# Side-chain changes in a minibinder against a thioesterase superfamily protein

The target is a thioesterase superfamily protein from *Nitratidesulfovibrio*, possibly a single domain of it. Its binding site spans strands and helices bearing hydrophobic side chains, together with loops containing arginine, lysine and proline.

Target sequence: MEHVRRFIAERDMFARHLGIEITEAARGYARAVMPLDAHHRNGVGMAHGGAIFAVADLAFAVACNTRGRVSVNLNTSISFLAPGKRGPLTAEAREISAARRVATYEIRITDGEGTLIAICQATAYSKDQPVPGMDSAGKSRSAD

Starting binder, 64 residues: DSEEDAADLAKLSPAQLARVRQLEEMFDLLKSSPKGNEKTYEQVFLALFFNDQAKVAELRALLQ

Binder helix 1 meets the target's R100 and R101, helix 2 crosses its L74, Y125 and K127, and helix 3 covers its F7, I8 and P132. Every structure, gain, loss and tie described here is computed, not measured. Each variant is made from and compared with the working design, the best so far, and all mutations are in the binder.

## 1. Y41M+E42S

Binder Y41 hydrogen-bonds to the target's P130 backbone, and E42 forms a salt bridge with target R11. The variant ties by the score and is not kept. Both polar links disappear, but M41 and S42 retain the packing, and binder E38 gains a hydrogen bond to the target's G133 backbone, which may compensate.

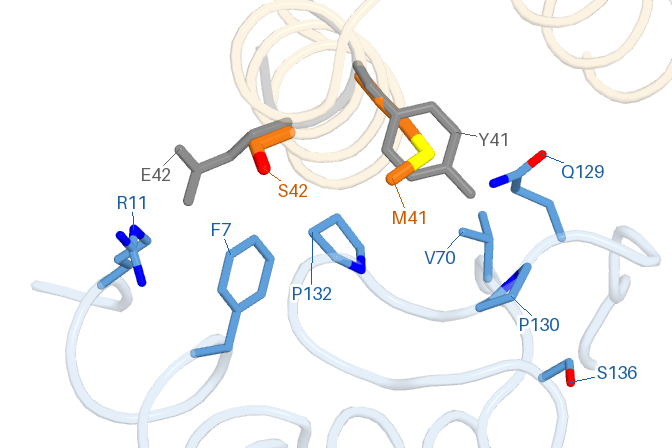
Y41M+E42S near target F7, R11 and P132, with old side chains gray, new ones orange and target residues blue. Throughout, dashed lines are the polar contacts of just the one model drawn; some don't hold up in repeat predictions, and the text doesn't count them.

## 2. L12F+Q16M+V20L

All three original residues lie against target L74, and V20 also meets target Y125. The calculation disfavors the variant. No reliable pose emerges; larger hydrophobic groups may crowd one another around a single target leucine.

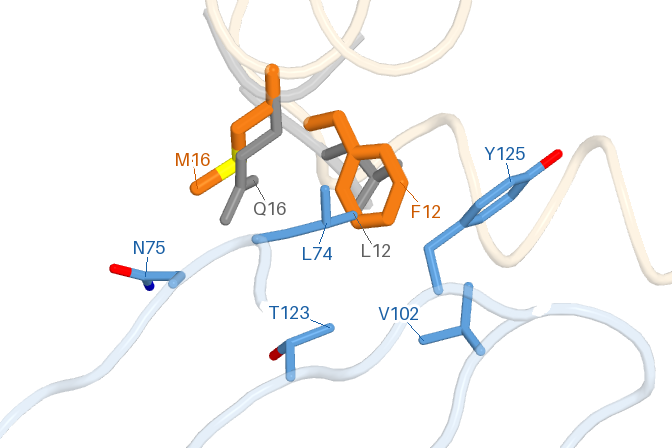
L12F+Q16M beside target L74, N75 and V102.

## 3. F27Q+F45I

Both binder phenylalanines touch target V70, with F27 also reaching target K127 and F45 reaching target F7 and P132. The result is a poorer predicted binder. Its placement is uncertain, but losing two aromatic rings plausibly leaves hydrophobic surface uncovered.

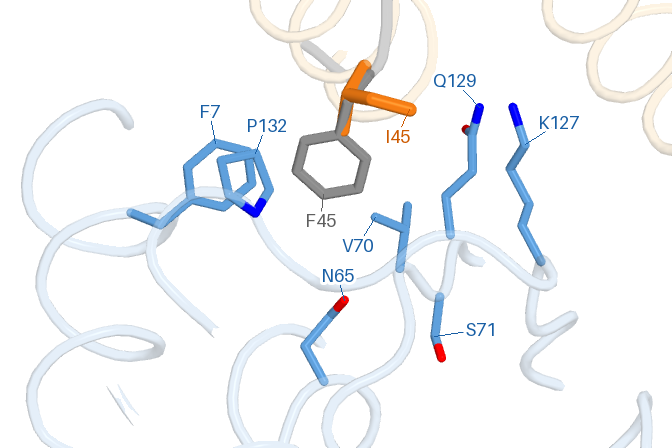
F45I among target F7, V70 and P132.

## 4. V20L+E42P+F49G

Binder V20 contacts target L74 and Y125, E42 pairs with target R11, and F49 rests on target I8, A61 and V72. This combination is inferior by the score and has no dependable pose. Proline and glycine both tend to destabilize helices, so helix 3 may suffer.

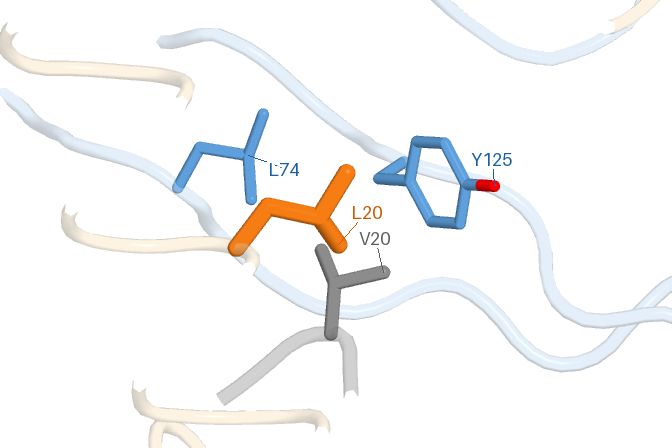
V20L next to target L74 and Y125.

## 5. D5T+F45W+F50G

Binder D5 forms salt bridges with target R100 and R101, F45 covers target F7, V70 and P132, and F50 touches target R11 and D12. The variant is disfavored by the calculation. Without a trustworthy pose, lost charge, tryptophan's bulk and glycine's flexibility all remain possible causes.

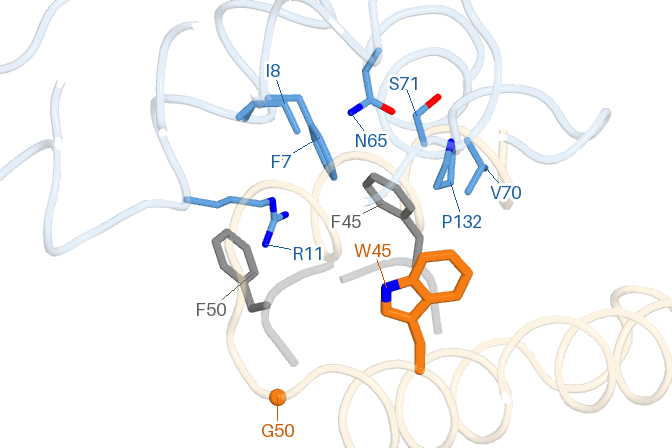
F45W+F50G laid onto the working design's pose, near target F7, R11 and V70.

## 6. L23V+E24D

In helix 2, L23 touches target V72, Y125 and K127, while E24 hydrogen-bonds to that tyrosine and pairs with that lysine. The variant is a better predicted binder and becomes the working design. D24 keeps both polar links and now packs against target Y125, while V23 still meets target Y125 and K127. Shorter side chains may let the helix sit more snugly, though neither mutation is tested alone.

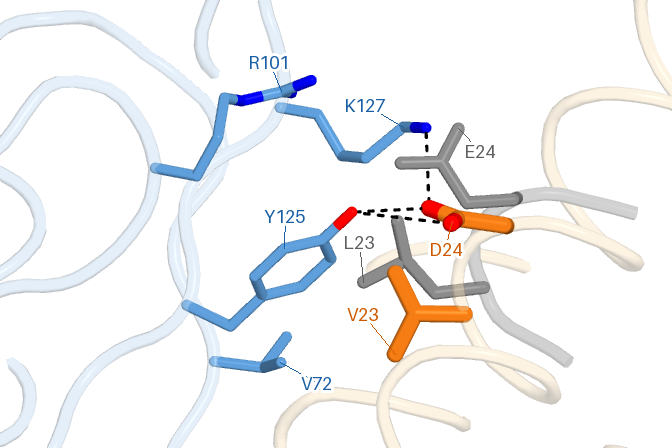
L23V+E24D facing target V72, Y125 and K127.

## 7. E4D+E42V+F45M

Binder E4 leans on target R100, E42 and F45 both contact target F7 and P132, and E42 pairs with target R11. By the score, the variant is inferior. D4 makes no lasting contact, the salt bridge disappears, and neither V42 nor M45 reaches target F7, losses that could explain the decline.

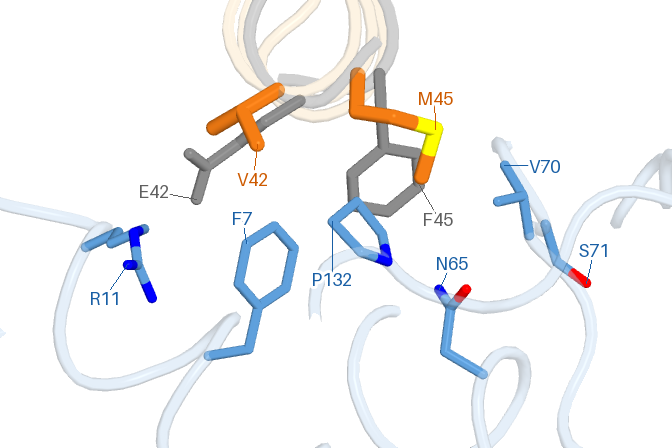
E42V+F45M around target F7, R11 and P132.

## 8. D1A+R19I

Binder D1 grazes target R100, while R19 touches target L74 and hydrogen-bonds to the target's N73 backbone. The calculation is essentially indifferent, so the working design stands. I19 keeps the packing without the hydrogen bond, suggesting that this bond contributes little.

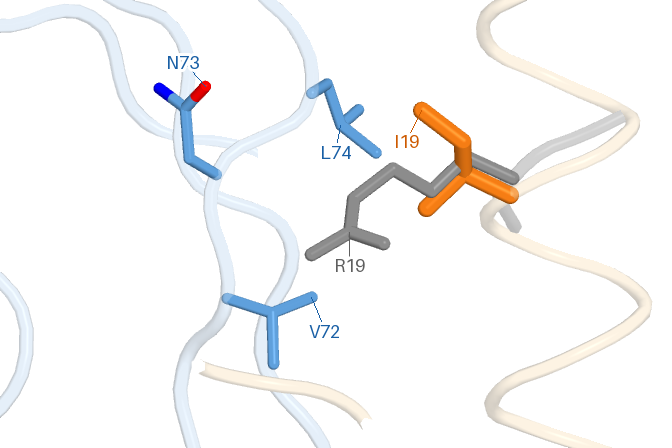
R19I alongside target V72, N73 and L74.

## 9. F49L

F49, in binder helix 3, sits against target I8 and A61. Leucine is strongly favored by the calculation and is carried forward. L49 touches the same two residues, and binder F45 gains contact with target N65. A smaller, branched hydrophobic group probably fits this spot better and lets the neighboring ring settle.

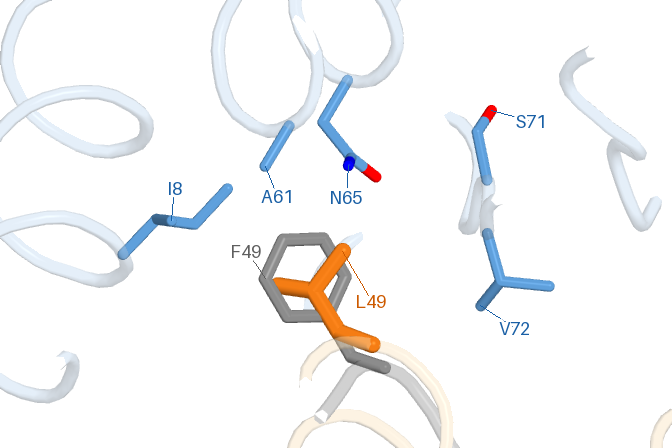
F49L amid target I8, A61 and N65.

## 10. D8Y+V23K

Binder D8 hydrogen-bonds to the backbone of target R100 and R101, and V23 now contacts target V72, Y125 and K127. The variant is a far poorer predicted binder and cannot be placed reliably. Tyrosine may fail to replace the carboxylate's bonds, while lysine could be repelled by target K127.

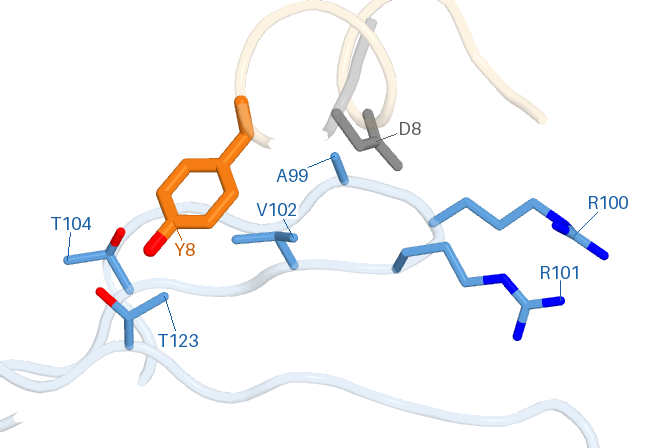
D8Y superimposed on the working design's pose, by target R100, R101 and V102.

## 11. D1V+D8I+Y41Q

Binder D1 brushes target R100, D8 holds the backbone of that same loop, and Y41 engages target Q129, P130 and P132. The calculation strongly disfavors this set. V1 and Q41 have no stable contacts, binder I8 touches only target V102, and binder D5 loses its salt bridge to target R101. The hold on two separate loops appears to loosen.

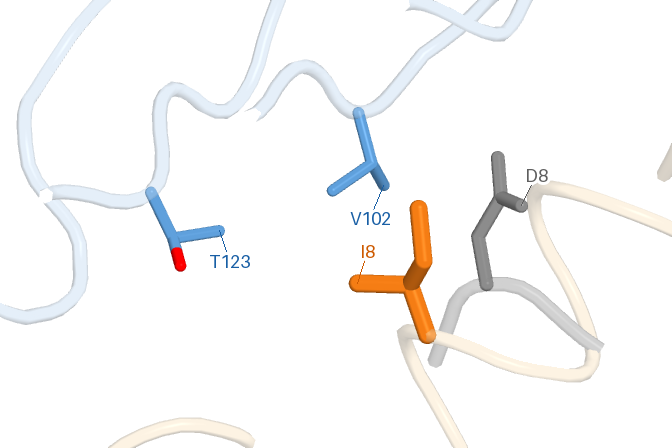
D8I near target V102 and T123, with the old binder laid onto the new pose.

## 12. E4Q

E4, in binder helix 1, rests against target R100. The variant is comparable by the score and is not adopted. Q4 has no persistent target contact, so this peripheral interaction seems dispensable.

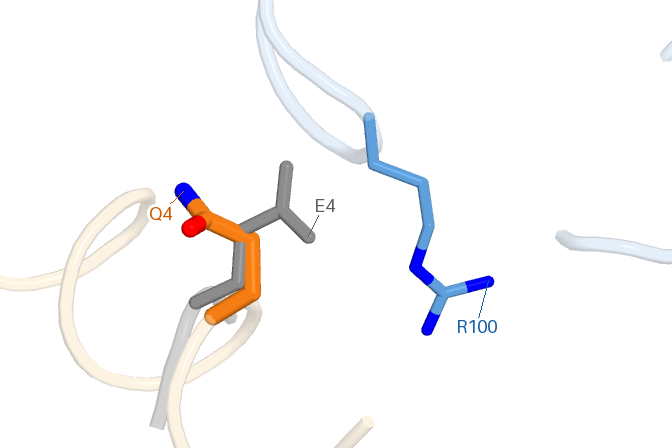
E4Q with target R100.

## 13. L46I+L49F

Binder L46 touches target F7 and R11, and L49 touches target I8 and A61. The pair is far inferior by the score. Both replacements keep those partners, but binder F45 loses target N65. This mirrors variant 9 and points to the restored phenylalanine, although I46 may contribute.

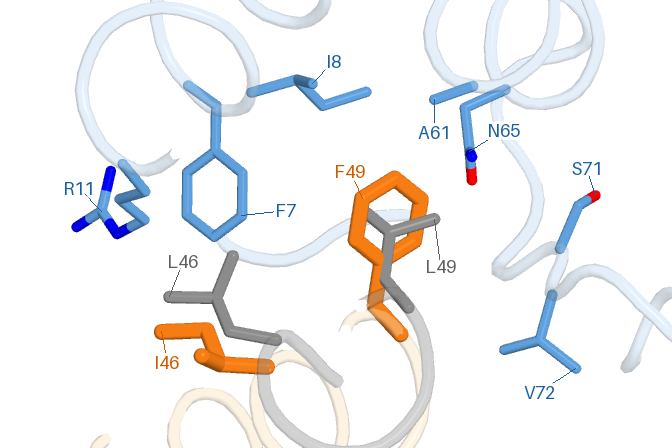
L46I+L49F against target F7, I8, A61 and N65.

## 14. V23K+D24Y+F27S

These three helix 2 residues all meet target K127, D24 through a salt bridge. A much poorer predicted binder results, with no convincing pose. Removing an acid and adding a base beside a target lysine is probably unfavorable, as is losing the ring that covers target V70.

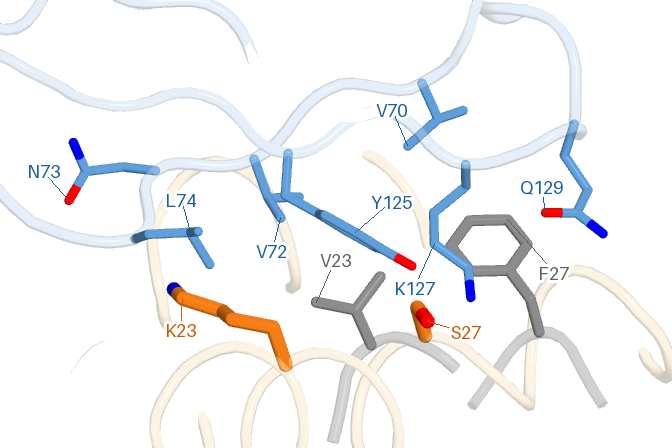
V23K+F27S near target V70, Y125 and K127.

## 15. D1S+D8E+Q16E

Binder D1 skims target R100, D8 bonds to the backbone of target R100 and R101, and Q16 hydrogen-bonds to target N75. Superior by the score, this variant becomes the working design. E8 adds a hydrogen bond to the target's V102 backbone, E16 keeps its packing but loses its hydrogen bond, and S1 makes no regular contact. The longer reach of E8 is a plausible cause, but no variant isolates it.

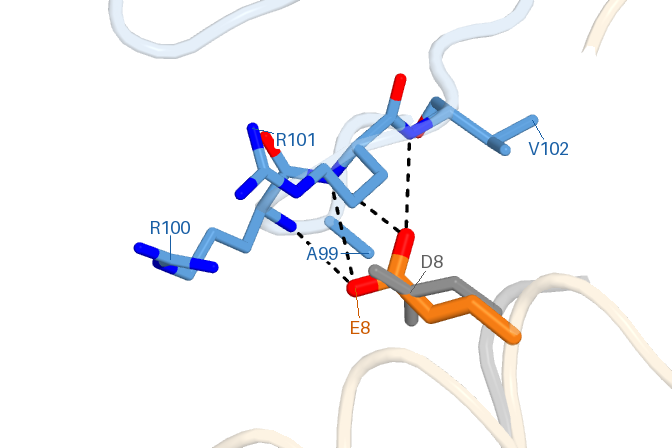
D8E beside target A99, R100, R101 and V102.

## 16. E16S+E42F+F45Q

Binder E16 contacts target L74 and N75, E42 contacts target F7 and P132, and F45 spans target F7, N65, V70 and P132. The variant is heavily disfavored by the calculation. S16 loses target N75, and Q45 loses target F7 and N65. F42 adds packing against target R11, apparently too little to offset these losses.

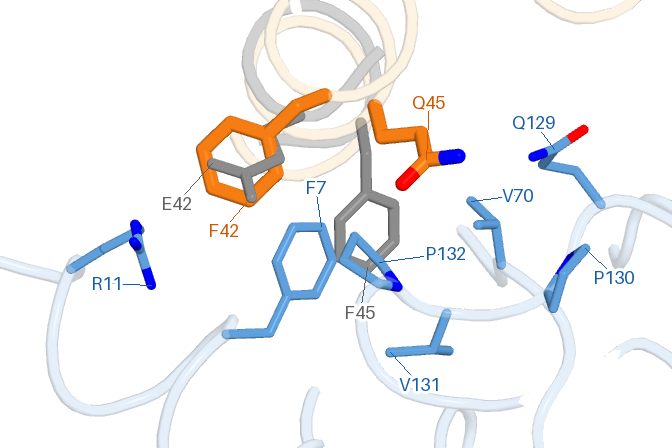
E42F+F45Q among target F7, R11, V70 and P132.

## 17. L49H

Binder L49 nestles against target I8 and A61. Histidine makes a poorer predicted binder. H49 retains only target A61, and although binder E42 regains its salt bridge with target R11, a polar ring seems less suited than leucine to this hydrophobic spot.

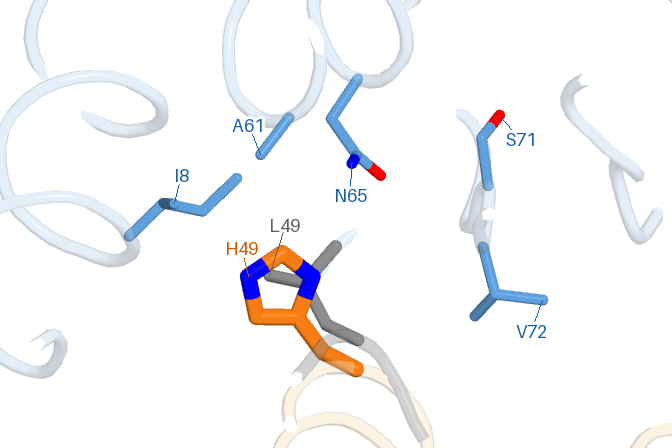
L49H next to target I8, A61 and N65.

## 18. E8I

Binder E8 hydrogen-bonds to the backbone of target R100, R101 and V102. The mutation is inferior by the score. Isoleucine merely touches target V102, and binder L9 and L12 lose some packing, though D24 gains a salt bridge to target R101. The likely cause is that a hydrocarbon side chain cannot accept hydrogen bonds.

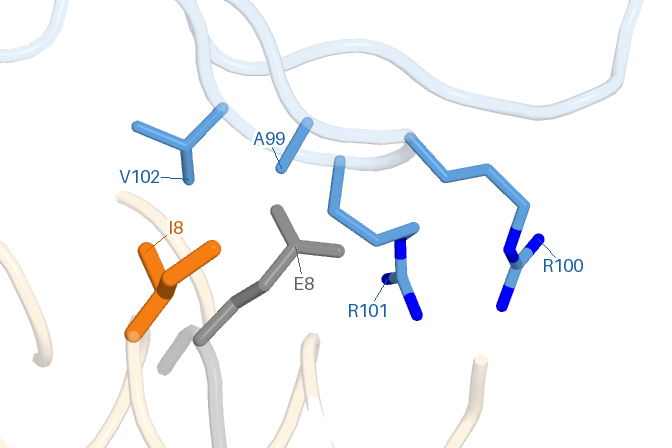
E8I by target A99, R100, R101 and V102.

## 19. A61K

The binder's own A61, in helix 4, makes no sustained contact with the target. The calculation rates the variant about equal, and the working design stays. K61 also lacks a target partner, which probably explains the tie.

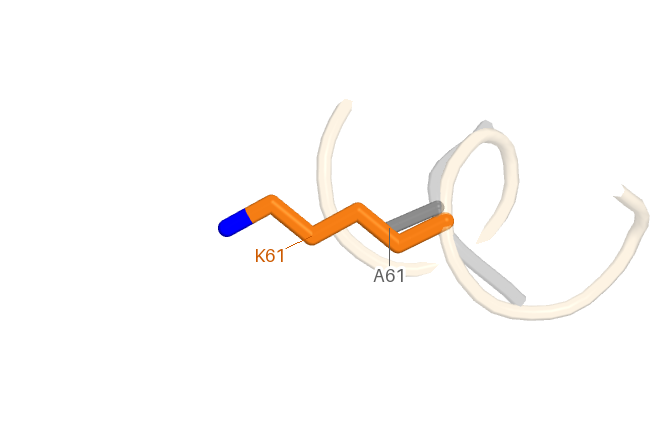
Binder A61K, with no target residue near enough to draw.

## The best design and what the predictions favor

The best design is variant 15, which carries D1S+D8E+Q16E+L23V+E24D+F49L. It is a far better predicted binder than the start, and its interface is modelled with confidence.

Final sequence: SSEEDAAELAKLSPAELARVRQVDEMFDLLKSSPKGNEKTYEQVFLALLFNDQAKVAELRALLQ

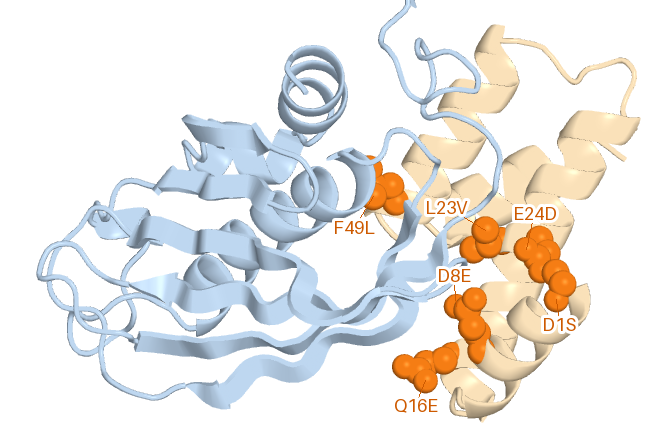
The final complex, with the target pale blue, the binder pale orange and side chains that differ from the start as orange spheres.

The predictions favor acidic groups facing the target's basic loops. Binder position 8 suits a carboxylate, glutamate in the best design, that bonds to the backbone of target R100 through V102, supported by the salt bridges of binder D5. Against target Y125 and K127, they prefer the compact binder pair V23 and D24.

On the hydrophobic surface, the clearest preference is leucine at binder position 49, over phenylalanine or histidine, against target I8 and A61. Binder F27 and F45 also appear worth keeping, though that evidence comes only from combined mutations. Binder positions 1, 4, 19 and 61 look more tolerant.

The calculations argue against a hydrophobic residue at binder position 8. Less directly, they discourage lysine at 23, added bulk around target L74, and proline or glycine within binder helix 3.